The starting design is a nanobody that sits against helices, strands and loops of a DUF3343 domain-containing protein from Anaerotruncus colihominis, using all three CDRs and part of its framework. All structures and binding outcomes here are in silico predictions, not measurements.

Target: MTGYGVIAFESTHLAMQAERRLREAFPIAMMPTPRSITASCGISVRFSLADLDAVTEAMRSIGPDGGWQVHCL

Starting nanobody: EVQLVESGGGLVQPGGSLTLSCAASGSTISTYIMAWYRQAPGKKRELVAEINVDGRTYYMDSVKGRFTISRDNAKNSVYLQMNSLRAEDTAVYYCAAFGFTEGGPLETHWGQGTLVTVSS

The predicted pose of the binder on its target:
């Protein structure tokens, strides 16, 4: 049932950049930011927790510190 | 397919008010995140306000308490009420819509923009 991650963003620029980079390597979905997550941007990325470490590493190469957060749901 | 047309921009004095409207066509906006962005000369386009499908809103810090975003799904429209306007609010204001499809890229739509000038 559970077993997916969500990346929340502080800006739509980061969200769109993340989509472009992550879609190349991972099966992801764009989704509205879940109500339980506080973020400045209402756009989030859903990904498989099987990919957690790889997705997190890819995000470090894309955006500035503090502009994104990973949540396990 | 979603087409967005902004209106309501104009020249206004500091301290004044304007209401921007964004009329959508081609599809209902009920499942879209709607937003207002602005771009001042020589600056990057920045998020001003956003309203989610469930009505949750976000505002940039400099406009909190002065601007209110709202949506009317029955009229397929989004509004930005701007009060206590300042010279730094001068910009072209854009309506944006963000939609989601299973497995596909983020659906994005932008209007052509409406100019707001705040000047004595």
């Amino acid at each position: 049932m559970t077993g997916y991650g969500v990346i929340a963003f502080e800006s739509t620029h980061l969200a769109m950049q993340a989509e472009r980079r992550l879609r190349e390597a991972f099966p992801i979905a764009m989704m509205p930011t879940p109500r339980s997550i506080t973020a400045s941007c209402g756009i989030s990325v859903r990904f498989s927790l099987a990919d957690l470490d790889a997705v997190t590493e890819a995000m470090r190469s894309i955006g500035p510190d503090g502009g994104w957060q990973v949540h396990c749901l | 397919e979603v087409q967005l047309v902004e209106s309501g921009g104009g020249l206004v004095q500091p301290g004044g008010s304007l209401t921007l409207s964004c009329a959508a066509s081609g599809s209902t906006i009920s499942t879209y995140i709607m937003a207002w962005y602005r771009q001042a000369p020589g600056k990057k386009r920045e998020l001003v306000a956003e309203i989610n499908v469930d009505g949750r809103t976000y505002y940039m810090d400099s406009v909190k308490g002065r601007f209110t975003i709202s949506r009317d799904n029955a009229k397929n429209s989004v509004y930005l009420q701007m009060n206590s306007l300042r010279a730094e609010d001068t910009a072209v204001y854009y309506c944006a819509a963000f939609g989601f499809t299973e497995g596909g890229p983020l659906e994005t739509h932008w209007g052509q923009g409406t100019l707001v000038t705040v000047s004595s």

Numbering is sequential along each chain, not an antibody scheme. In CDR1, Ile33 lies against target Pro32 and Gly42, while framework Tyr37 hydrogen-bonds to target Thr12. CDR2 makes mostly polar contacts, including a salt bridge from Asp54 to target Arg35. In CDR3, Phe98, Phe100 and Leu106 gather around target Ile43.

## Design 1: all three CDRs

The mutations are p.Ile33Asn + p.Asn52Phe + p.Glu102Leu. Beforehand, binder Ile33 touches target Pro32 and Gly42, Asn52 in CDR2 grazes that region, and Glu102 in CDR3 has no stable partner.

This design far outperforms the start in silico and becomes the parent sequence, on which further mutations are made. The pose shifts: Asn33 hydrogen-bonds to target Thr12 and the Cys41 backbone, Phe52 rests on Cys41, and Leu102 meets Met31. Binder Tyr37 gains target His13, and Glu50 trades the Gly42 backbone for that of Thr12. Better polar pairing and added nonpolar contact may both help, but this comparison cannot separate them.

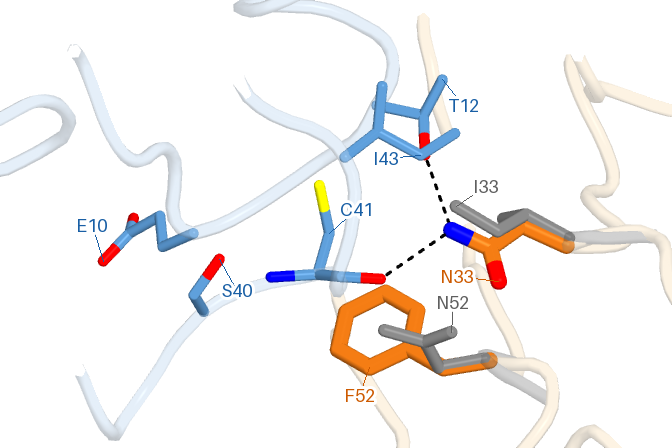
p.Ile33Asn + p.Asn52Phe near target Thr12 and Cys41, with the old binder overlaid on the new pose, old side chains gray, new ones orange and target residues blue. The close-ups each come from a single predicted structure, whose polar contacts are dashed; a bond that most other predictions lack is treated as absent in the text.

## Design 2: position 98

The mutation p.Phe98Tyr adds a hydroxyl to a CDR3 ring that touches target Thr12. The design underperforms the parent sequence in silico by a wide margin, and no reliable pose emerges. The hydroxyl may lack room or a hydrogen-bond partner.

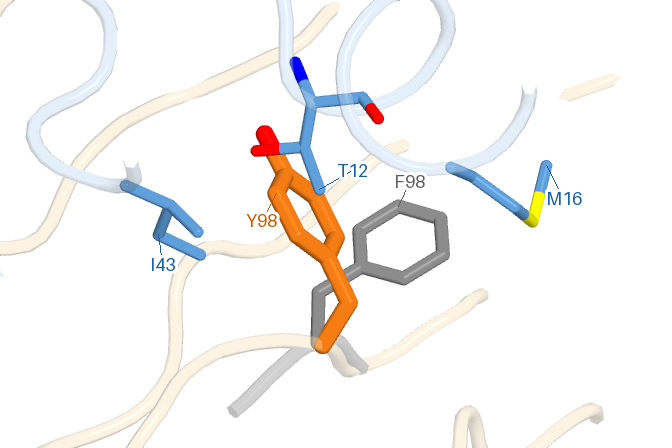
p.Phe98Tyr overlaid on the earlier pose, near target Thr12, Met16 and Ile43.

## Design 3: position 100

With p.Phe100Ile, CDR3 gives up a ring spanning target Met30, Met31, Pro32 and Ile43. In silico it outperforms the parent sequence, and Ile100 is carried forward.

Ile100 keeps all those partners except Met30. Binder Leu102 also leaves Met31, and Gly103 loses a backbone hydrogen bond to Met30. A compact, branched side chain may fit this hydrophobic patch better, even as contacts disappear.

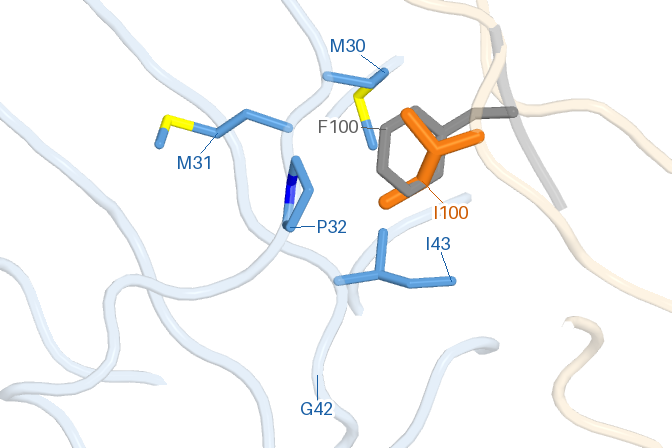
p.Phe100Ile beside target Met30, Met31, Pro32 and Ile43.

## Design 4: position 33

Binder Asn33 hydrogen-bonds to target Thr12 and the Cys41 backbone, and p.Asn33Gln lengthens it by one methylene. The result greatly underperforms in silico and cannot be placed with confidence. Since the amide is retained, its reach probably matters.

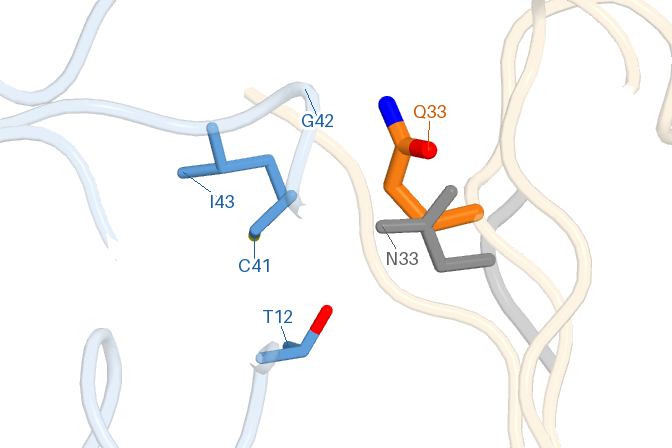
p.Asn33Gln beside target Thr12 and Cys41.

## Design 5: position 52

The reversion p.Phe52Asn removes the ring resting on target Cys41. It underperforms the parent sequence in silico. Asn52 only brushes Ser40 and Cys41, and binder Leu106 leaves Thr12, although Glu50 gains contacts with target Ser11 and His13. This isolates a contribution from Phe52, plausibly through covering Cys41.

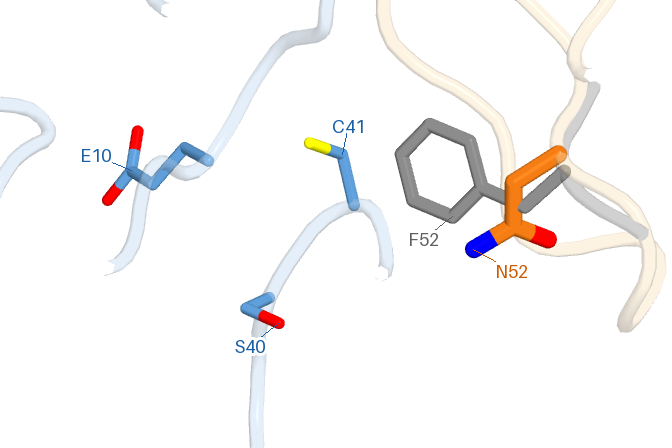
p.Phe52Asn near target Glu10, Ser40 and Cys41.

## Design 6: position 50

In CDR2, p.Glu50His replaces a carboxylate that hydrogen-bonds to both the side chain and backbone of target Thr12. This design underperforms heavily in silico, leaving the pose uncertain. An imidazole probably cannot reproduce that arrangement of acceptors.

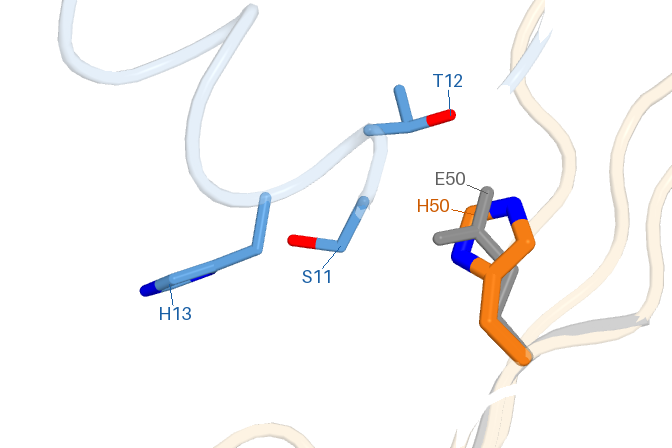
p.Glu50His overlaid on the earlier pose, near target Ser11, Thr12 and His13.

## Design 7: positions 33, 56 and 106

Here the mutations are p.Asn33Arg + p.Arg56Trp + p.Leu106Val. Binder Asn33 bridges target Thr12 and Cys41, and Arg56 hydrogen-bonds to the Ser40 backbone. Leu106 touches target Thr12, Met16 and Ile43 while its backbone bonds to Glu19.

The combination far underperforms in silico and has no dependable pose. Lost hydrogen bonds, crowding or reduced packing could each be responsible.

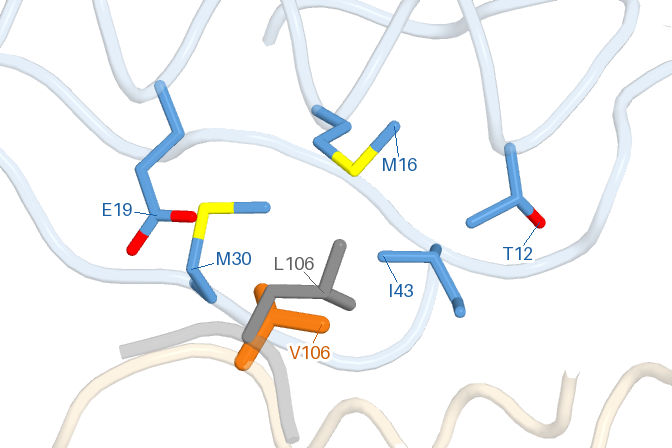
p.Leu106Val overlaid on the earlier pose, near target Met16, Glu19 and Ile43.

## Design 8: positions 33, 58 and 100

This design combines p.Asn33Phe + p.Tyr58His + p.Ile100Phe. Besides the Asn33 bridge, it alters CDR2 Tyr58, which hydrogen-bonds to target Glu10 and lies against Ser11, and Ile100, which covers Met31, Pro32 and Ile43.

In silico it greatly underperforms, with no trustworthy placement. Phe100 supported a pose earlier, so the other mutations are likelier causes of that loss.

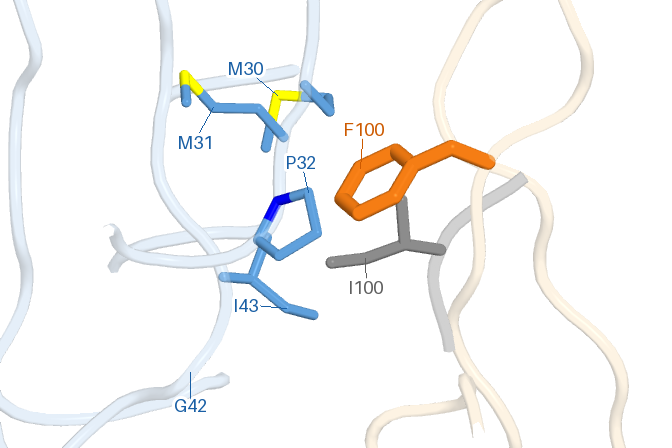
p.Ile100Phe beside target Met31, Pro32 and Ile43.

## Design 9: positions 33, 100 and 106

The set p.Asn33Thr + p.Ile100Phe + p.Leu106Ile changes the bridge to target Thr12 and Cys41, along with side chains flanking target Ile43. It underperforms sharply in silico, and its pose is unresolved. Branching near the backbone at 33 or 106 may fit poorly, but neither mutation is tested alone.

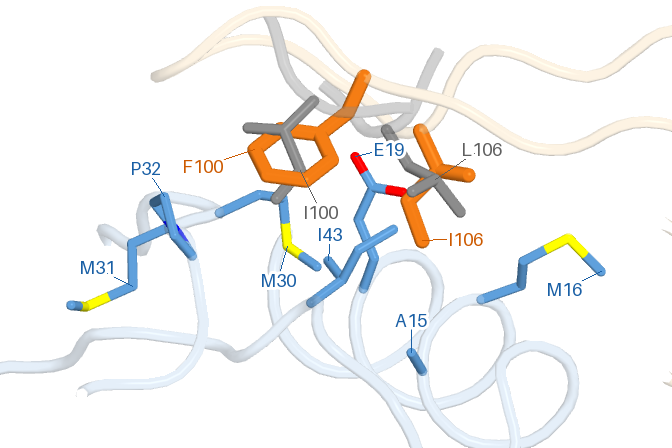
p.Ile100Phe + p.Leu106Ile near target Met16, Met30 and Ile43.

## Design 10: positions 33, 98 and 104

Next comes p.Asn33Ser + p.Phe98Tyr + p.Gly104Lys. Binder Asn33 and Phe98 both contact target Thr12, while Gly104 in CDR3 skims Arg23 and Met30. The design far underperforms in silico, without a credible pose. Tyr98 alone has that effect, so little can be inferred about the others.

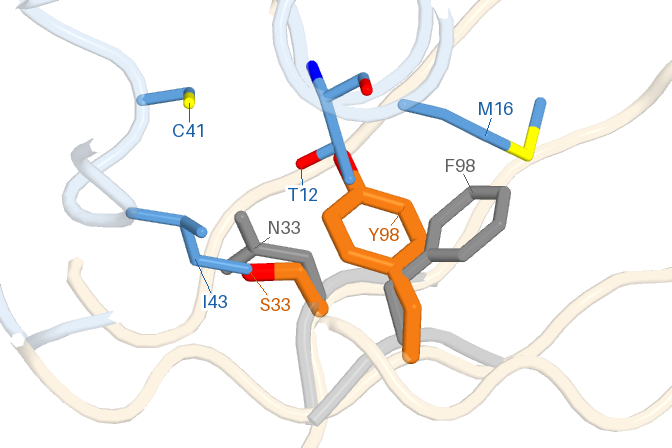
p.Asn33Ser + p.Phe98Tyr overlaid on the earlier pose, near target Thr12 and Cys41.

## Design 11: position 104

The mutation p.Gly104Phe puts a ring where glycine scarcely reaches target Arg23 and Met30. It underperforms by a large margin in silico.

Phe104 meets target Glu19 and Met30, and Leu102 gains Pro32. However, binder Ile100 loses Met31 and Pro32, and Leu106 loses Thr12. The added bulk, or the loss of glycine's flexibility, seems to unseat CDR3.

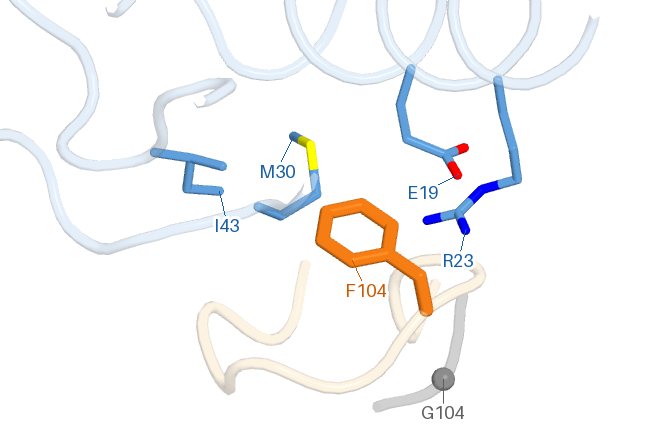
p.Gly104Phe near target Glu19, Arg23 and Met30, with the old binder overlaid on the new pose.

## Design 12: position 100

With p.Ile100Arg, a charged side chain replaces the one covering target Met31, Pro32 and Ile43. In silico this greatly underperforms the parent sequence. Arg100 retains only Ile43 and binder Leu106 leaves Thr12, though Leu102 and Gly103 pick up target Pro32 and Met30. The nonpolar patch probably accommodates charge poorly.

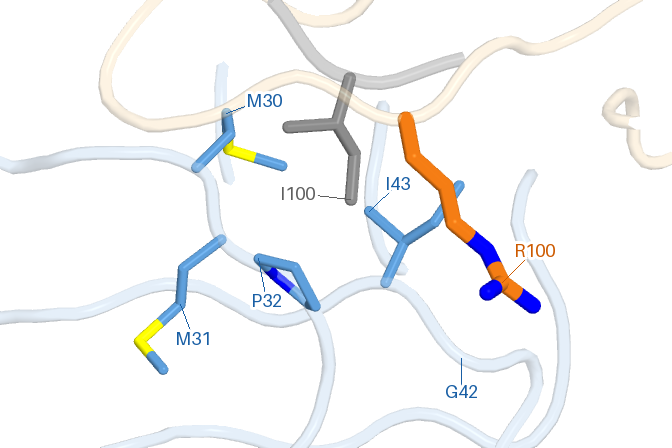
p.Ile100Arg beside target Met31, Pro32 and Ile43.

## Design 13: position 52

The ring on target Cys41 gains a hydroxyl through p.Phe52Tyr. The design underperforms severely in silico. The nanobody adopts a different pose, with Tyr52 just grazing target Arg20, Arg21 and Glu24. Perhaps the original site cannot accept the hydroxyl.

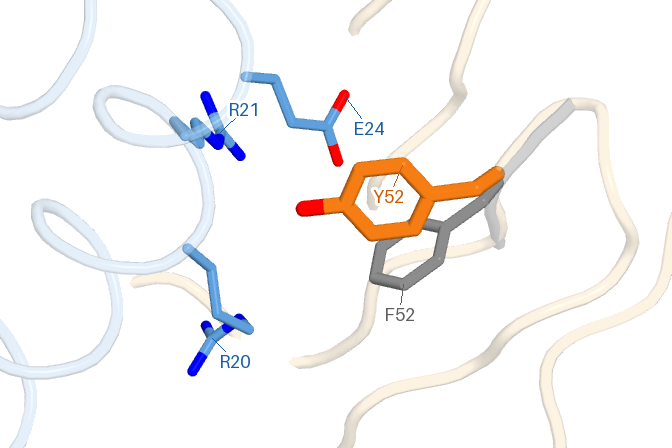
p.Phe52Tyr near target Arg20, Arg21 and Glu24, with the old binder overlaid on the new pose.

## Design 14: positions 50, 52 and 98

The mutations p.Glu50Leu + p.Phe52Pro + p.Phe98Tyr affect Glu50 and Phe98 at target Thr12, and Phe52 at Cys41. Together they far underperform in silico. The binder sits elsewhere, with Leu50 on target Leu49 and Leu52, Pro52 on Cys72, and Tyr98 on target Leu52. These hydrophobic contacts apparently cannot replace the original network.

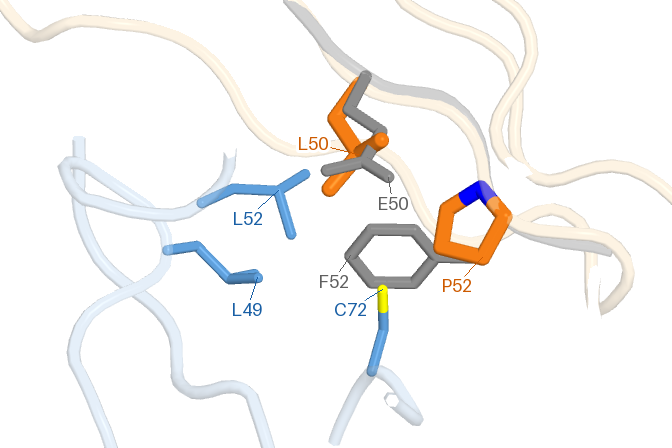
p.Glu50Leu + p.Phe52Pro near target Leu49, Leu52 and Cys72, with the old binder overlaid on the new pose.

## Design 15: position 100

In p.Ile100Met, an unbranched chain takes over the position facing target Met31, Pro32 and Ile43. It underperforms in silico. Met100 keeps those partners and adds Met30, so the contacts do not explain the result. Methionine's greater flexibility is one possible cost.

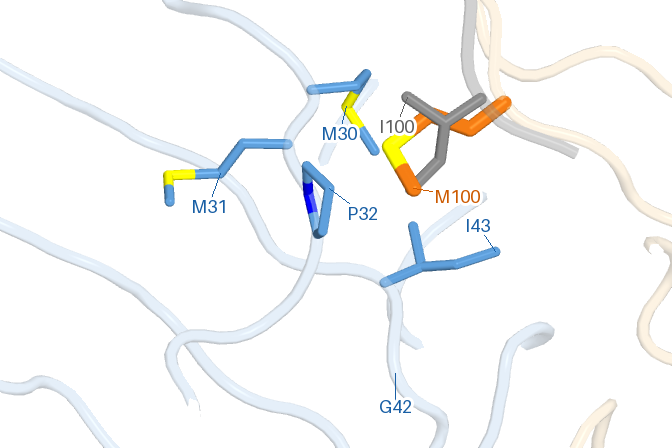
p.Ile100Met beside target Met30, Met31, Pro32 and Ile43.

## Design 16: positions 52, 100 and 106

This design carries p.Phe52Asn + p.Ile100Phe + p.Leu106Phe, changing the residues on target Cys41 and around Ile43. It underperforms the parent sequence in silico.

Asn52 hardly reaches target Thr12 and Cys41. Both new rings touch Met30, but position 106 loses Thr12 and its bond to Glu19. Each reversion is unfavorable in a single-residue comparison, so the effect of Phe106 remains unclear.

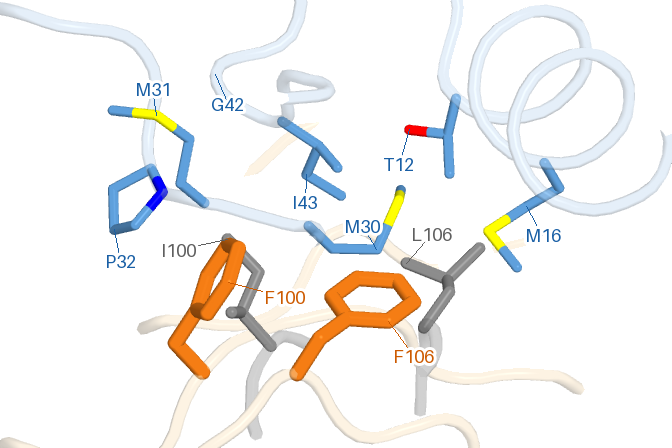
p.Ile100Phe + p.Leu106Phe near target Met16, Met30 and Ile43.

## Design 17: position 52

The mutation p.Phe52Ile swaps the ring on target Cys41 for a branched aliphatic group. It greatly underperforms in silico. Ile52 still touches Cys41, but binder Tyr58 loses Ser11 and Leu106 loses Thr12. Polar asparagine costs less here, which suggests that shape matters more than hydrophobicity alone.

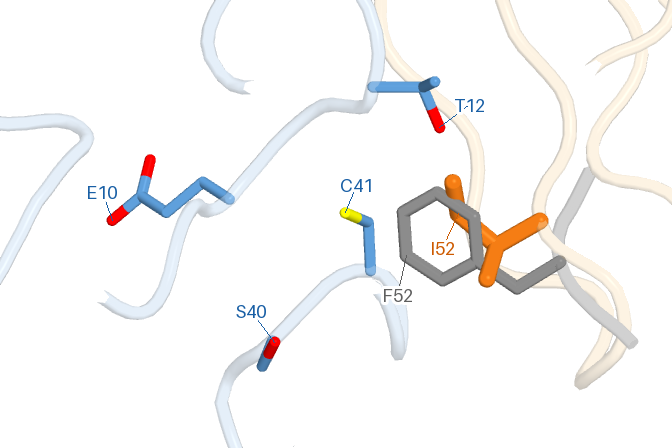
p.Phe52Ile near target Glu10, Ser40 and Cys41.

## What the predictions favor

Design 3 is the best overall and far outperforms the start in silico, with a confidently predicted interface. It carries p.Ile33Asn + p.Asn52Phe + p.Phe100Ile + p.Glu102Leu.

Its sequence: EVQLVESGGGLVQPGGSLTLSCAASGSTISTYNMAWYRQAPGKKRELVAEIFVDGRTYYMDSVKGRFTISRDNAKNSVYLQMNSLRAEDTAVYYCAAFGITLGGPLETHWGQGTLVTVSS

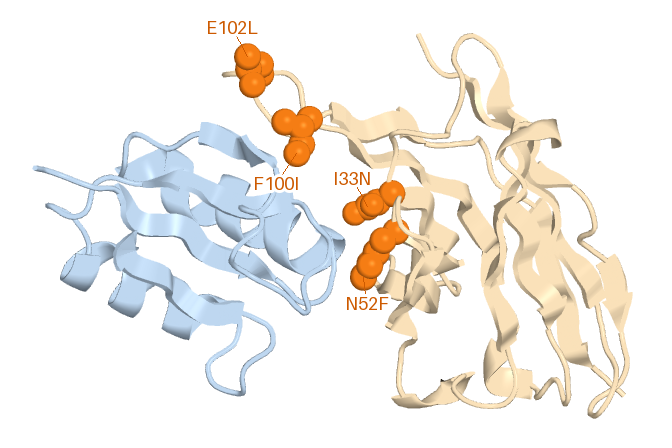
The final complex, with the target pale blue, the binder pale orange and side chains that differ from the start as orange spheres.

The predictions favor a precise polar core around target Thr12: a short amide at binder position 33 and a carboxylate at 50, with phenylalanine at 98 alongside. Around it, framework Tyr37 and Leu47 meet target His13, Tyr58 pairs with Glu10, and Arg56 reaches the Ser40 backbone, though none of these is tested alone.

For nonpolar contact, they favor phenylalanine at 52 over target Cys41 and compact isoleucine at 100 over Met31, Pro32 and Ile43. Binder Leu106 lies against Met16 and Ile43, whereas Leu102 has no demonstrated role.

They disfavor tyrosine at 52 or 98, isoleucine at 52, a longer amide at 33, histidine at 50, arginine at 100 and a bulky ring in place of Gly104. On this surface, predicted binding appears to depend more on side-chain fit than on added contacts.